Scientist: A proline in one of the target's loops sits among side chains from the first helix of our 69-residue minibinder. The target is a DUF3225 domain-containing protein from an unclassified Pantoea, possibly just one domain of it.

The target sequence is MIMNDPKTVREITDIVKAYDKALIENDLDAINAFFLNSEEIVRYGPNENLYGAKAIAAFRAARPAGPKPRSVTAIHVIVTGKDHAIAHTEFFTPDSDKCGRQTQCWSRFPDGWKIIGAHVSYIS

The starting binder is QKLFDENGAFKNEELREKLLKLLYKFQELSYKVKTKEEKYALHKAFAEEYRKFREDHGIPPSSDDEDDQ

In silico complex, binder last:
Amino acid sequence: MIMNDPKTVREITDIVKAYDKALIENDLDAINAFFLNSEEIVRYGPNENLYGAKAIAAFRAARPAGPKPRSVTAIHVIVTGKDHAIAHTEFFTPDSDKCGRQTQCWSRFPDGWKIIGAHVSYIS
Amino acid sequence: QKLFDENGAFKNEELREKLLKLLYKFQELSYKVKTKEEKYALHKAFAEEYRKFREDHGIPPSSDDEDDQ
């Protein structure tokens, strides 16, 4: 099994940065397009469990619109083969000293890389 | 004025663009920092500049800043 193919690691790092940009802009269409359109995916947030792409999209639509301030201070990527990756990001929001951590499980599909699982937590 | 109208839409497109410019600045800087000290310094600068932006535009602090990441 190939581990951390450099081209694929760079590809995932760039996609994670694109996700961060879409999130900052609160571009819901772009954010939702990163997720696999399946009811089998899961996102665990700090205060919610979201089961399926519809639930994830509905949750984001119910939140306030407008830019979302955060600063990503680390990106950690592991790739297995050429079609599977886990990305971890560490971030801060300006109104908290808590370190945020976001894990995204990525798989390559015919139409591009998609998130199939996600987890967000804070260190208290 | 508040950032959002009663429907949750951003009320002022010029204000939105100013906020995005600030956020893009810190996004670019954040990818360049390596050490724990640099990251902490960047976070403090980000928090201070965002606080000033809110005060300059009459935007109250958020009561709950945990959101969908």

Colleague: That proline is P67. The binder's first helix also runs along target residues from K17 to E25, its second helix meets P69, F92 and P94, and its acidic tail reaches toward R63 and Y122. These structures and all effects on binding are computed, so they are plausible estimates rather than measurements.

Scientist: Take Y31L, in the first helix. The tyrosine rests against the target's K17, V72 and I75 and hydrogen-bonds to D20.

Colleague: Predicted binding is essentially unchanged. Leucine keeps V72 and I75 but gives up K17 and D20, while the binder's Q27 and S30 gain hydrogen bonds that may compensate. The starting binder remains the working design.

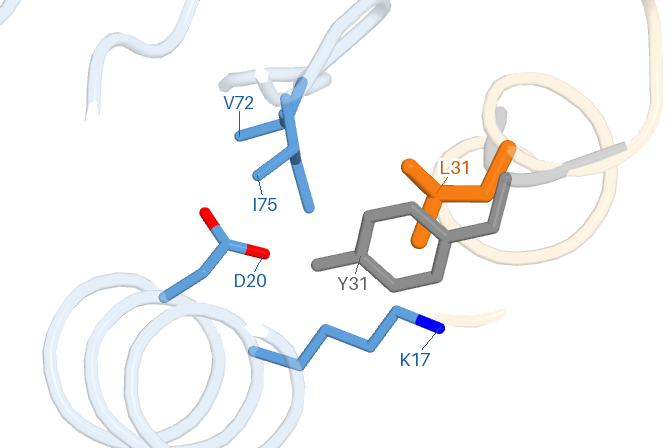
Y31L beside the target's K17, D20, V72 and I75, with the old side chain gray, the new one orange and target residues blue. Here and below, any dashes link polar atoms that lie close in one sampled model; some don't hold up in repeat predictions, and the text doesn't count them.

Scientist: What about N7A? That loop asparagine has no steady contact with the target.

Colleague: Predicted binding is improved, and this variant becomes the working design. Alanine makes no steady contact either. Far along the binder, E66 gains a salt bridge to the target's K98 and D67 gains hydrogen bonds to R43 and N47, while Q69 loses some contacts. Any effect is presumably indirect, and the contacts don't reveal its cause.

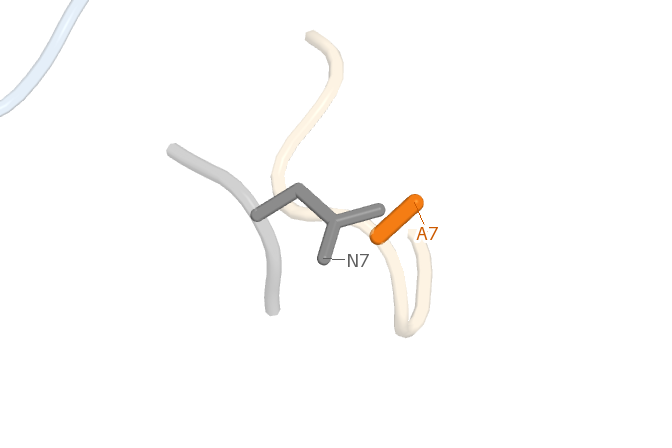
N7A, with the old binder laid onto the new pose and no target residue close enough to draw.

Scientist: E28K reverses a charge on the first helix, where the glutamate has no lasting target contact.

Colleague: The change is computed to be neutral. Lysine finds no partner either, which probably explains the tolerance. E28 stays.

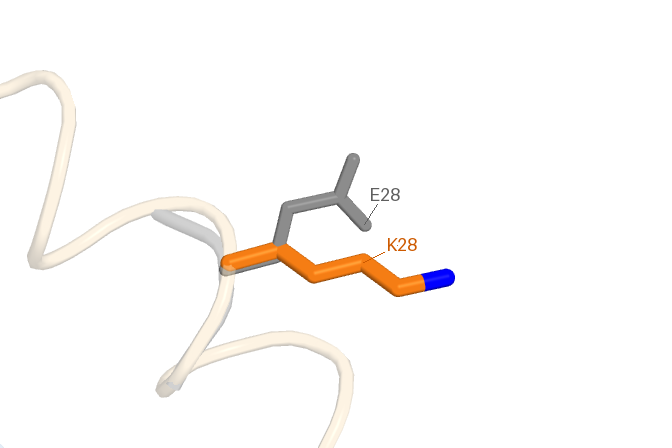
E28K, with no target residue close enough to draw.

Scientist: In the second helix, Y50 lies against the target's P69, P94 and D95. What does Y50F do?

Colleague: Predicted binding is sharply reduced, so Y50 is kept. Phenylalanine still touches both prolines but loses D95. The binder shifts, and its R16, L19 and L20 come away from the target's P67. Only a hydroxyl is removed, so that polar tip may help fix the binder's position, although no hydrogen bond from it is evident.

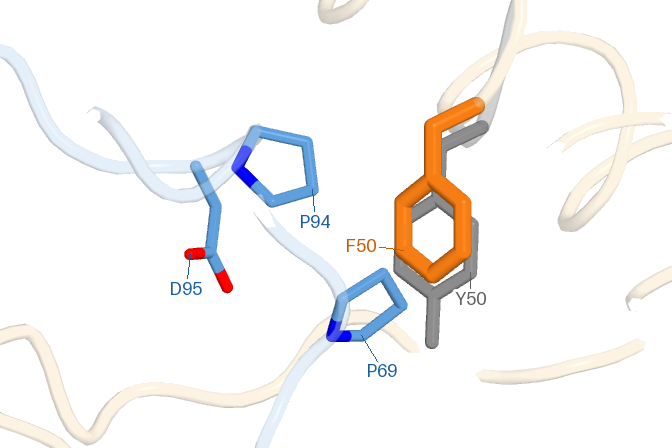
Y50F with the target's P69, P94 and D95.

Scientist: And A47K, one turn earlier? The alanine sits against the target's P94.

Colleague: That is computed to be strongly unfavorable, and the alanine stays. Lysine keeps P94 and adds a salt bridge to D97, but the binder's H43 loses its hydrogen bond to the backbone of the target's S96. A long side chain may disturb the close fit against this loop by more than a charge pair can repay.

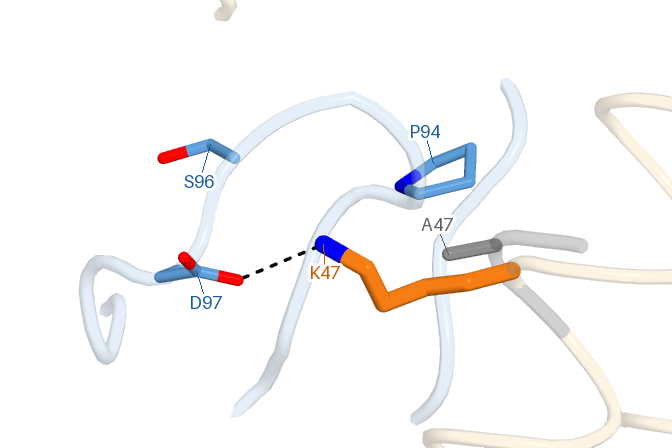
A47K with the target's P94, S96 and D97.

Scientist: Then S30G, in the first helix. The serine touches the target's S71 and hydrogen-bonds to the backbone of V72.

Colleague: This one is computed to be favorable, and it joins N7A in the working design. Glycine only grazes S71, V72 and T73, while the binder's Q27 gains packing against the target's D20. Glycine usually costs helix stability, but here removing the side chain may let the helix settle more comfortably against the target's strand.

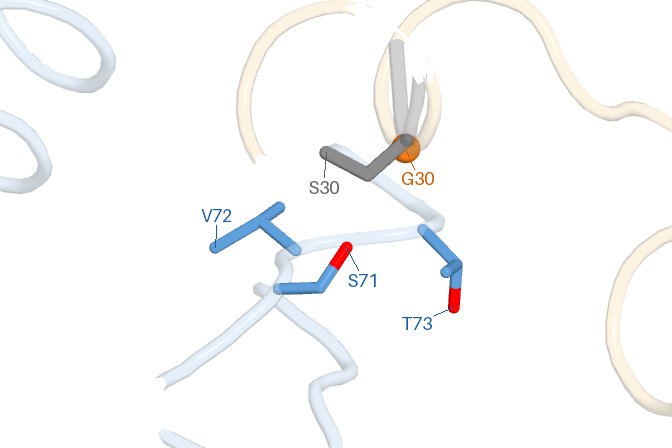
S30G with the target's S71, V72 and T73.

Scientist: In the tail, D67 hydrogen-bonds to the target's N47 and, through its backbone, to R43. It also lies near the like charge of E48. How does D67N fare?

Colleague: Predicted binding is about the same. Asparagine keeps the N47 bond and removes the charge, but the R43 bond goes. Any repulsion from E48 seems minor, or its relief is offset. D67 remains.

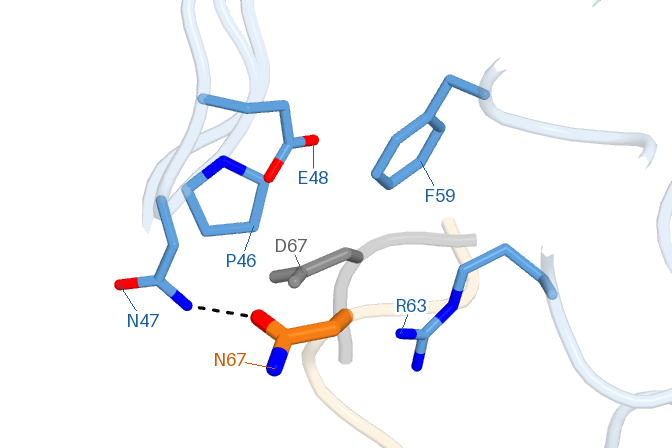
D67N with the target's P46, N47, E48, F59 and R63.

Scientist: Suppose D67A removes that aspartate's polar group altogether.

Colleague: The computed effect is again negligible, and the change isn't adopted. Alanine keeps the backbone bond to the target's R43 and touches F59. The N47 bond it loses appears dispensable.

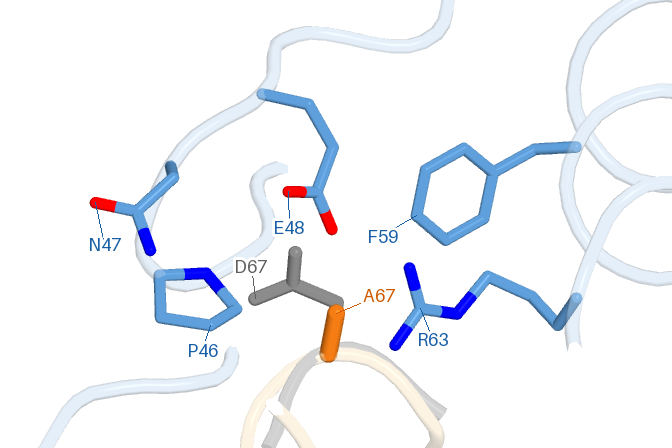
D67A with the target's P46, N47, E48, F59 and R63.

Scientist: What of Y24H, in the first helix? The tyrosine lies against the target's K21 and E25 and hydrogen-bonds to E25.

Colleague: Predicted binding holds steady, so Y24 stays. Histidine loses K21 but still contacts and bonds to E25. The binder's Q27 picks up K21 while losing its bond to D20. A smaller polar ring seems sufficient beside this glutamate.

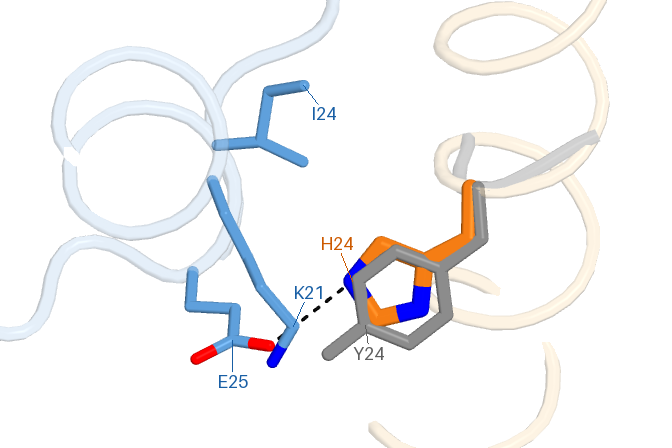
Y24H with the target's K21, I24 and E25.

Scientist: The binder's D68 forms salt bridges with the target's R63 and K68. What happens with D68Q?

Colleague: It is computed to make little difference. Both bridges vanish, though glutamine still touches R63 and its backbone bonds to R60. Charge pairs on a flexible tail may be worth little when water competes for them. The working design keeps D68.

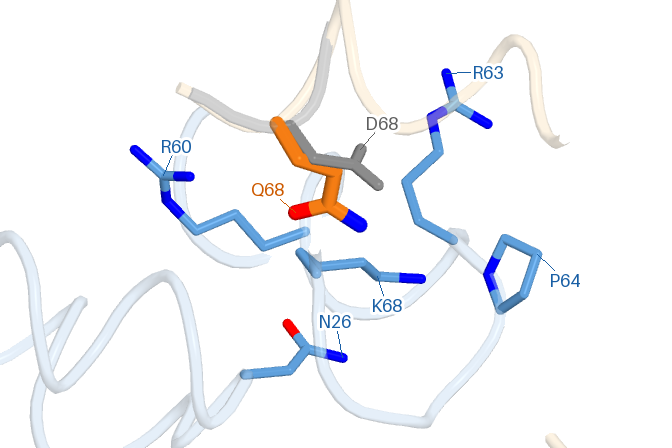
D68Q with the target's N26, R60, R63, P64 and K68.

Scientist: Next is R16N, in the first helix. The arginine leans on the target's P67 and hydrogen-bonds to the backbone of E25.

Colleague: Predicted binding is unchanged, and R16 is retained. The shorter asparagine loses the E25 bond but still meets P67, which suggests that bond contributes little.

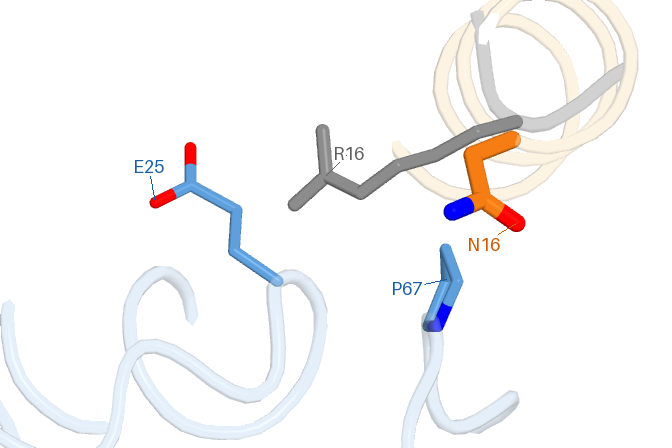
R16N with the target's E25 and P67.

Scientist: The binder's L19 also rests on P67. How about L19F?

Colleague: Predicted binding is reduced, so leucine stays. Phenylalanine contacts the target's P69 instead, and the binder's R16, L20 and L23 lose P67 too. The rigid ring probably fits poorly in the cluster around that proline, even though it is hydrophobic.

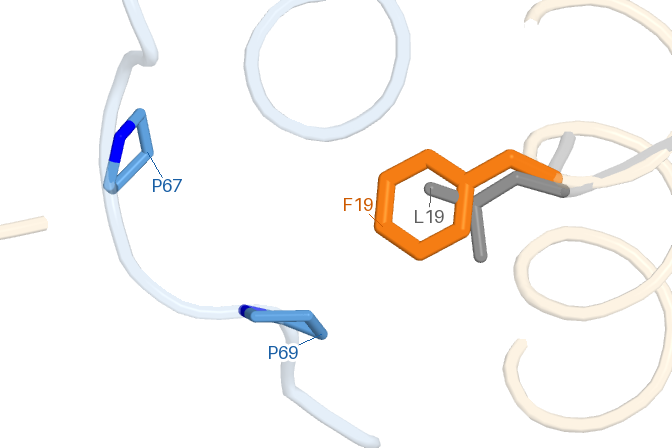
L19F with the target's P67 and P69.

Scientist: Y50L puts an aliphatic side chain where the tyrosine meets the target's P69, P94 and D95.

Colleague: It is computed to be highly unfavorable, and Y50 remains. Like phenylalanine, leucine keeps the two prolines and loses D95. The binder again moves, taking R16, L19 and L20 off the target's P67. Both replacements lack tyrosine's reach and hydroxyl, so hydrophobic contact with the prolines alone appears insufficient.

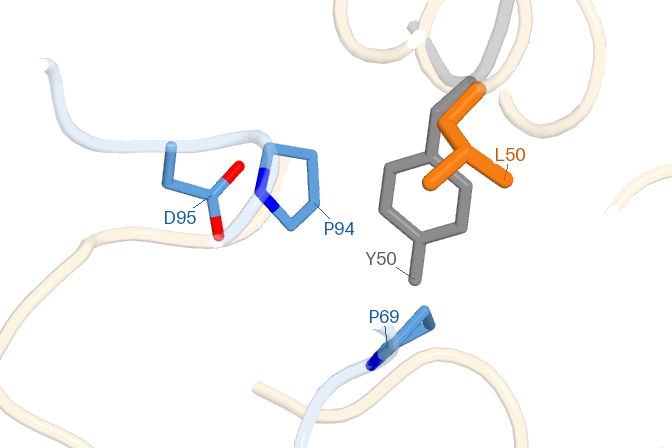
Y50L with the target's P69, P94 and D95.

Scientist: And D67Y, placing a large ring where the aspartate bonds to the target's R43 and N47?

Colleague: Predicted binding hardly moves, so D67 stays. Tyrosine keeps a bond to N47 and spreads over P46, F59 and R63, while the R43 bond is lost. With asparagine, alanine and tyrosine all tolerated, this tail position seems to demand no particular chemistry.

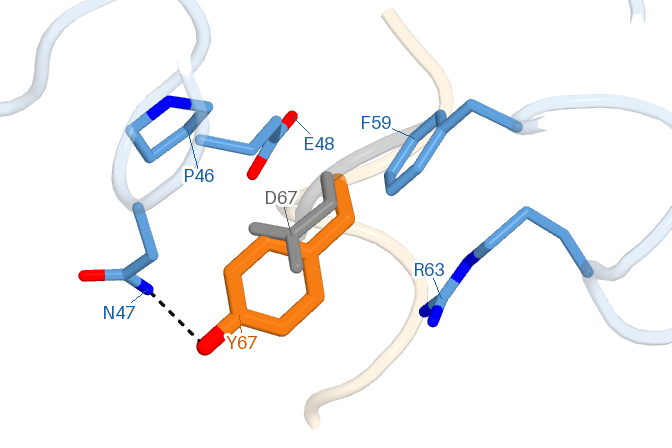
D67Y with the target's P46, N47, E48, F59 and R63.

Scientist: Consider Q69E, at the binder's C-terminus. The glutamine touches the target's F91 and V120, hydrogen-bonds to R70, and uses its backbone to bond to Y19 and R60.

Colleague: The change is computed to be neutral and isn't carried forward. Glutamate lies against R70 and V120, with backbone bonds to R43, R60 and Q102. No salt bridge forms despite the nearby arginines, and the tail seems simply to trade one arrangement for another.

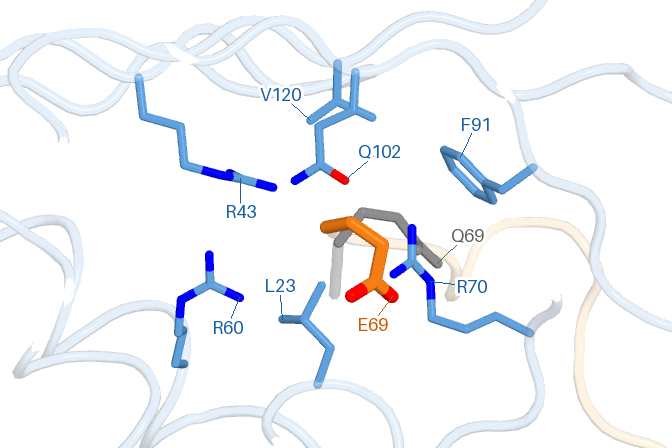
Q69E with the target's L23, R43, R60, R70, F91, Q102 and V120.

Scientist: What does Q27R do in the first helix? The glutamine contacts the target's D20 and I24 and hydrogen-bonds to D20.

Colleague: Predicted binding is much the same. Arginine forms a salt bridge with D20, keeps I24, and adds K21 and a bond to the backbone of K17. The cost of ordering a long charged side chain near those lysines may cancel the gain. Q27 is kept.

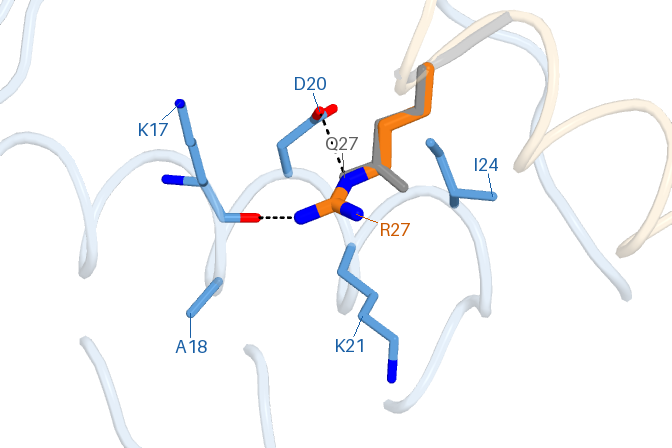
Q27R with the target's K17, A18, D20, K21 and I24.

Scientist: Now D68S, a small neutral residue in place of the aspartate that pairs with the target's R63 and K68.

Colleague: There is no real shift in predicted binding, and D68 stays. Serine loses both partners and merely brushes R60. As with glutamine, the salt bridges appear expendable.

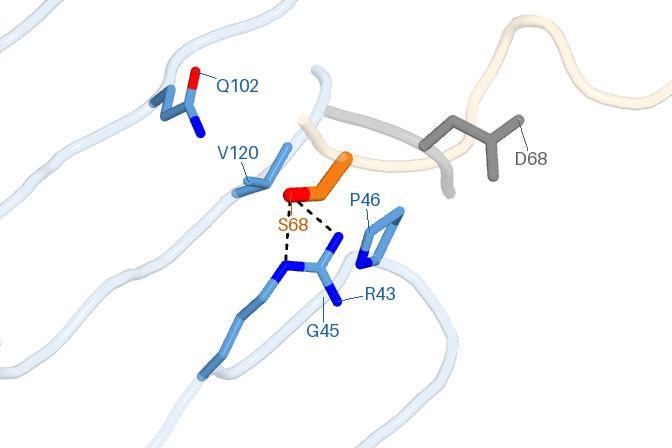
D68S, with the old binder laid onto the new pose, shown with the target's R43, G45, P46, Q102 and V120.

Scientist: In the second helix, F46 nestles among the target's P69, R70, S71, F92 and P94. What about F46Y?

Colleague: Predicted binding is effectively unchanged, so F46 remains. Tyrosine keeps all those contacts and hydrogen-bonds to the backbone of R70. That bond may only repay the hydroxyl's lost contact with water.

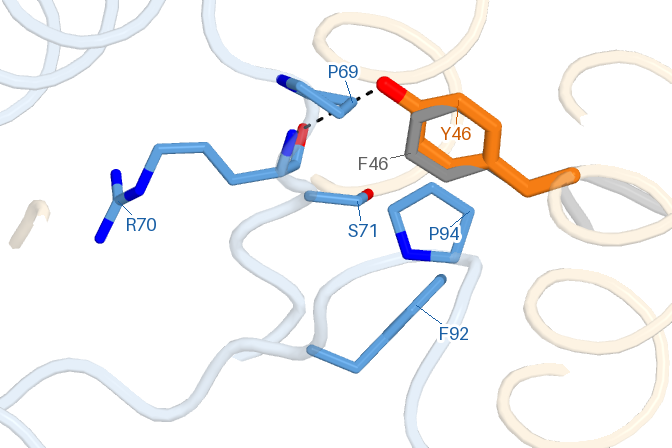
F46Y with the target's P69, R70, S71, F92 and P94.

Scientist: Which design comes out best overall?

Colleague: The one carrying N7A and S30G. Its predicted binding is greatly improved over the start, and its interface is modelled with confidence.

Its sequence is QKLFDEAGAFKNEELREKLLKLLYKFQELGYKVKTKEEKYALHKAFAEEYRKFREDHGIPPSSDDEDDQ

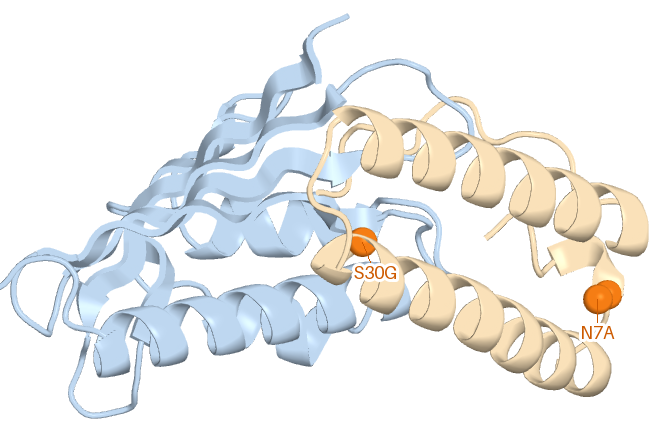
The final complex, with the target pale blue, the binder pale orange and the side chains that differ from the start as orange spheres.

Scientist: So what does this target want from a binder?

Colleague: The predictions favor a close fit around its prolines. That means leucine at binder position 19, with L20 and L23, around the target's P67, and tyrosine at 50 spanning P69, P94 and D95. At 46, either phenylalanine or tyrosine suits the patch between P69 and F92. Small residues are preferred where the helices approach the target, with glycine at 30 by V72 and alanine at 47 against P94. Alanine at 7 is also favored, for reasons that remain unclear.

Binder positions 16, 24, 27, 28, 31 and 67 to 69 tolerate the replacements tried, and new salt bridges or hydrogen bonds there bring no predicted gain. The predictions argue against phenylalanine at 19, lysine at 47, and exchanging the tyrosine at 50 for a purely hydrophobic side chain.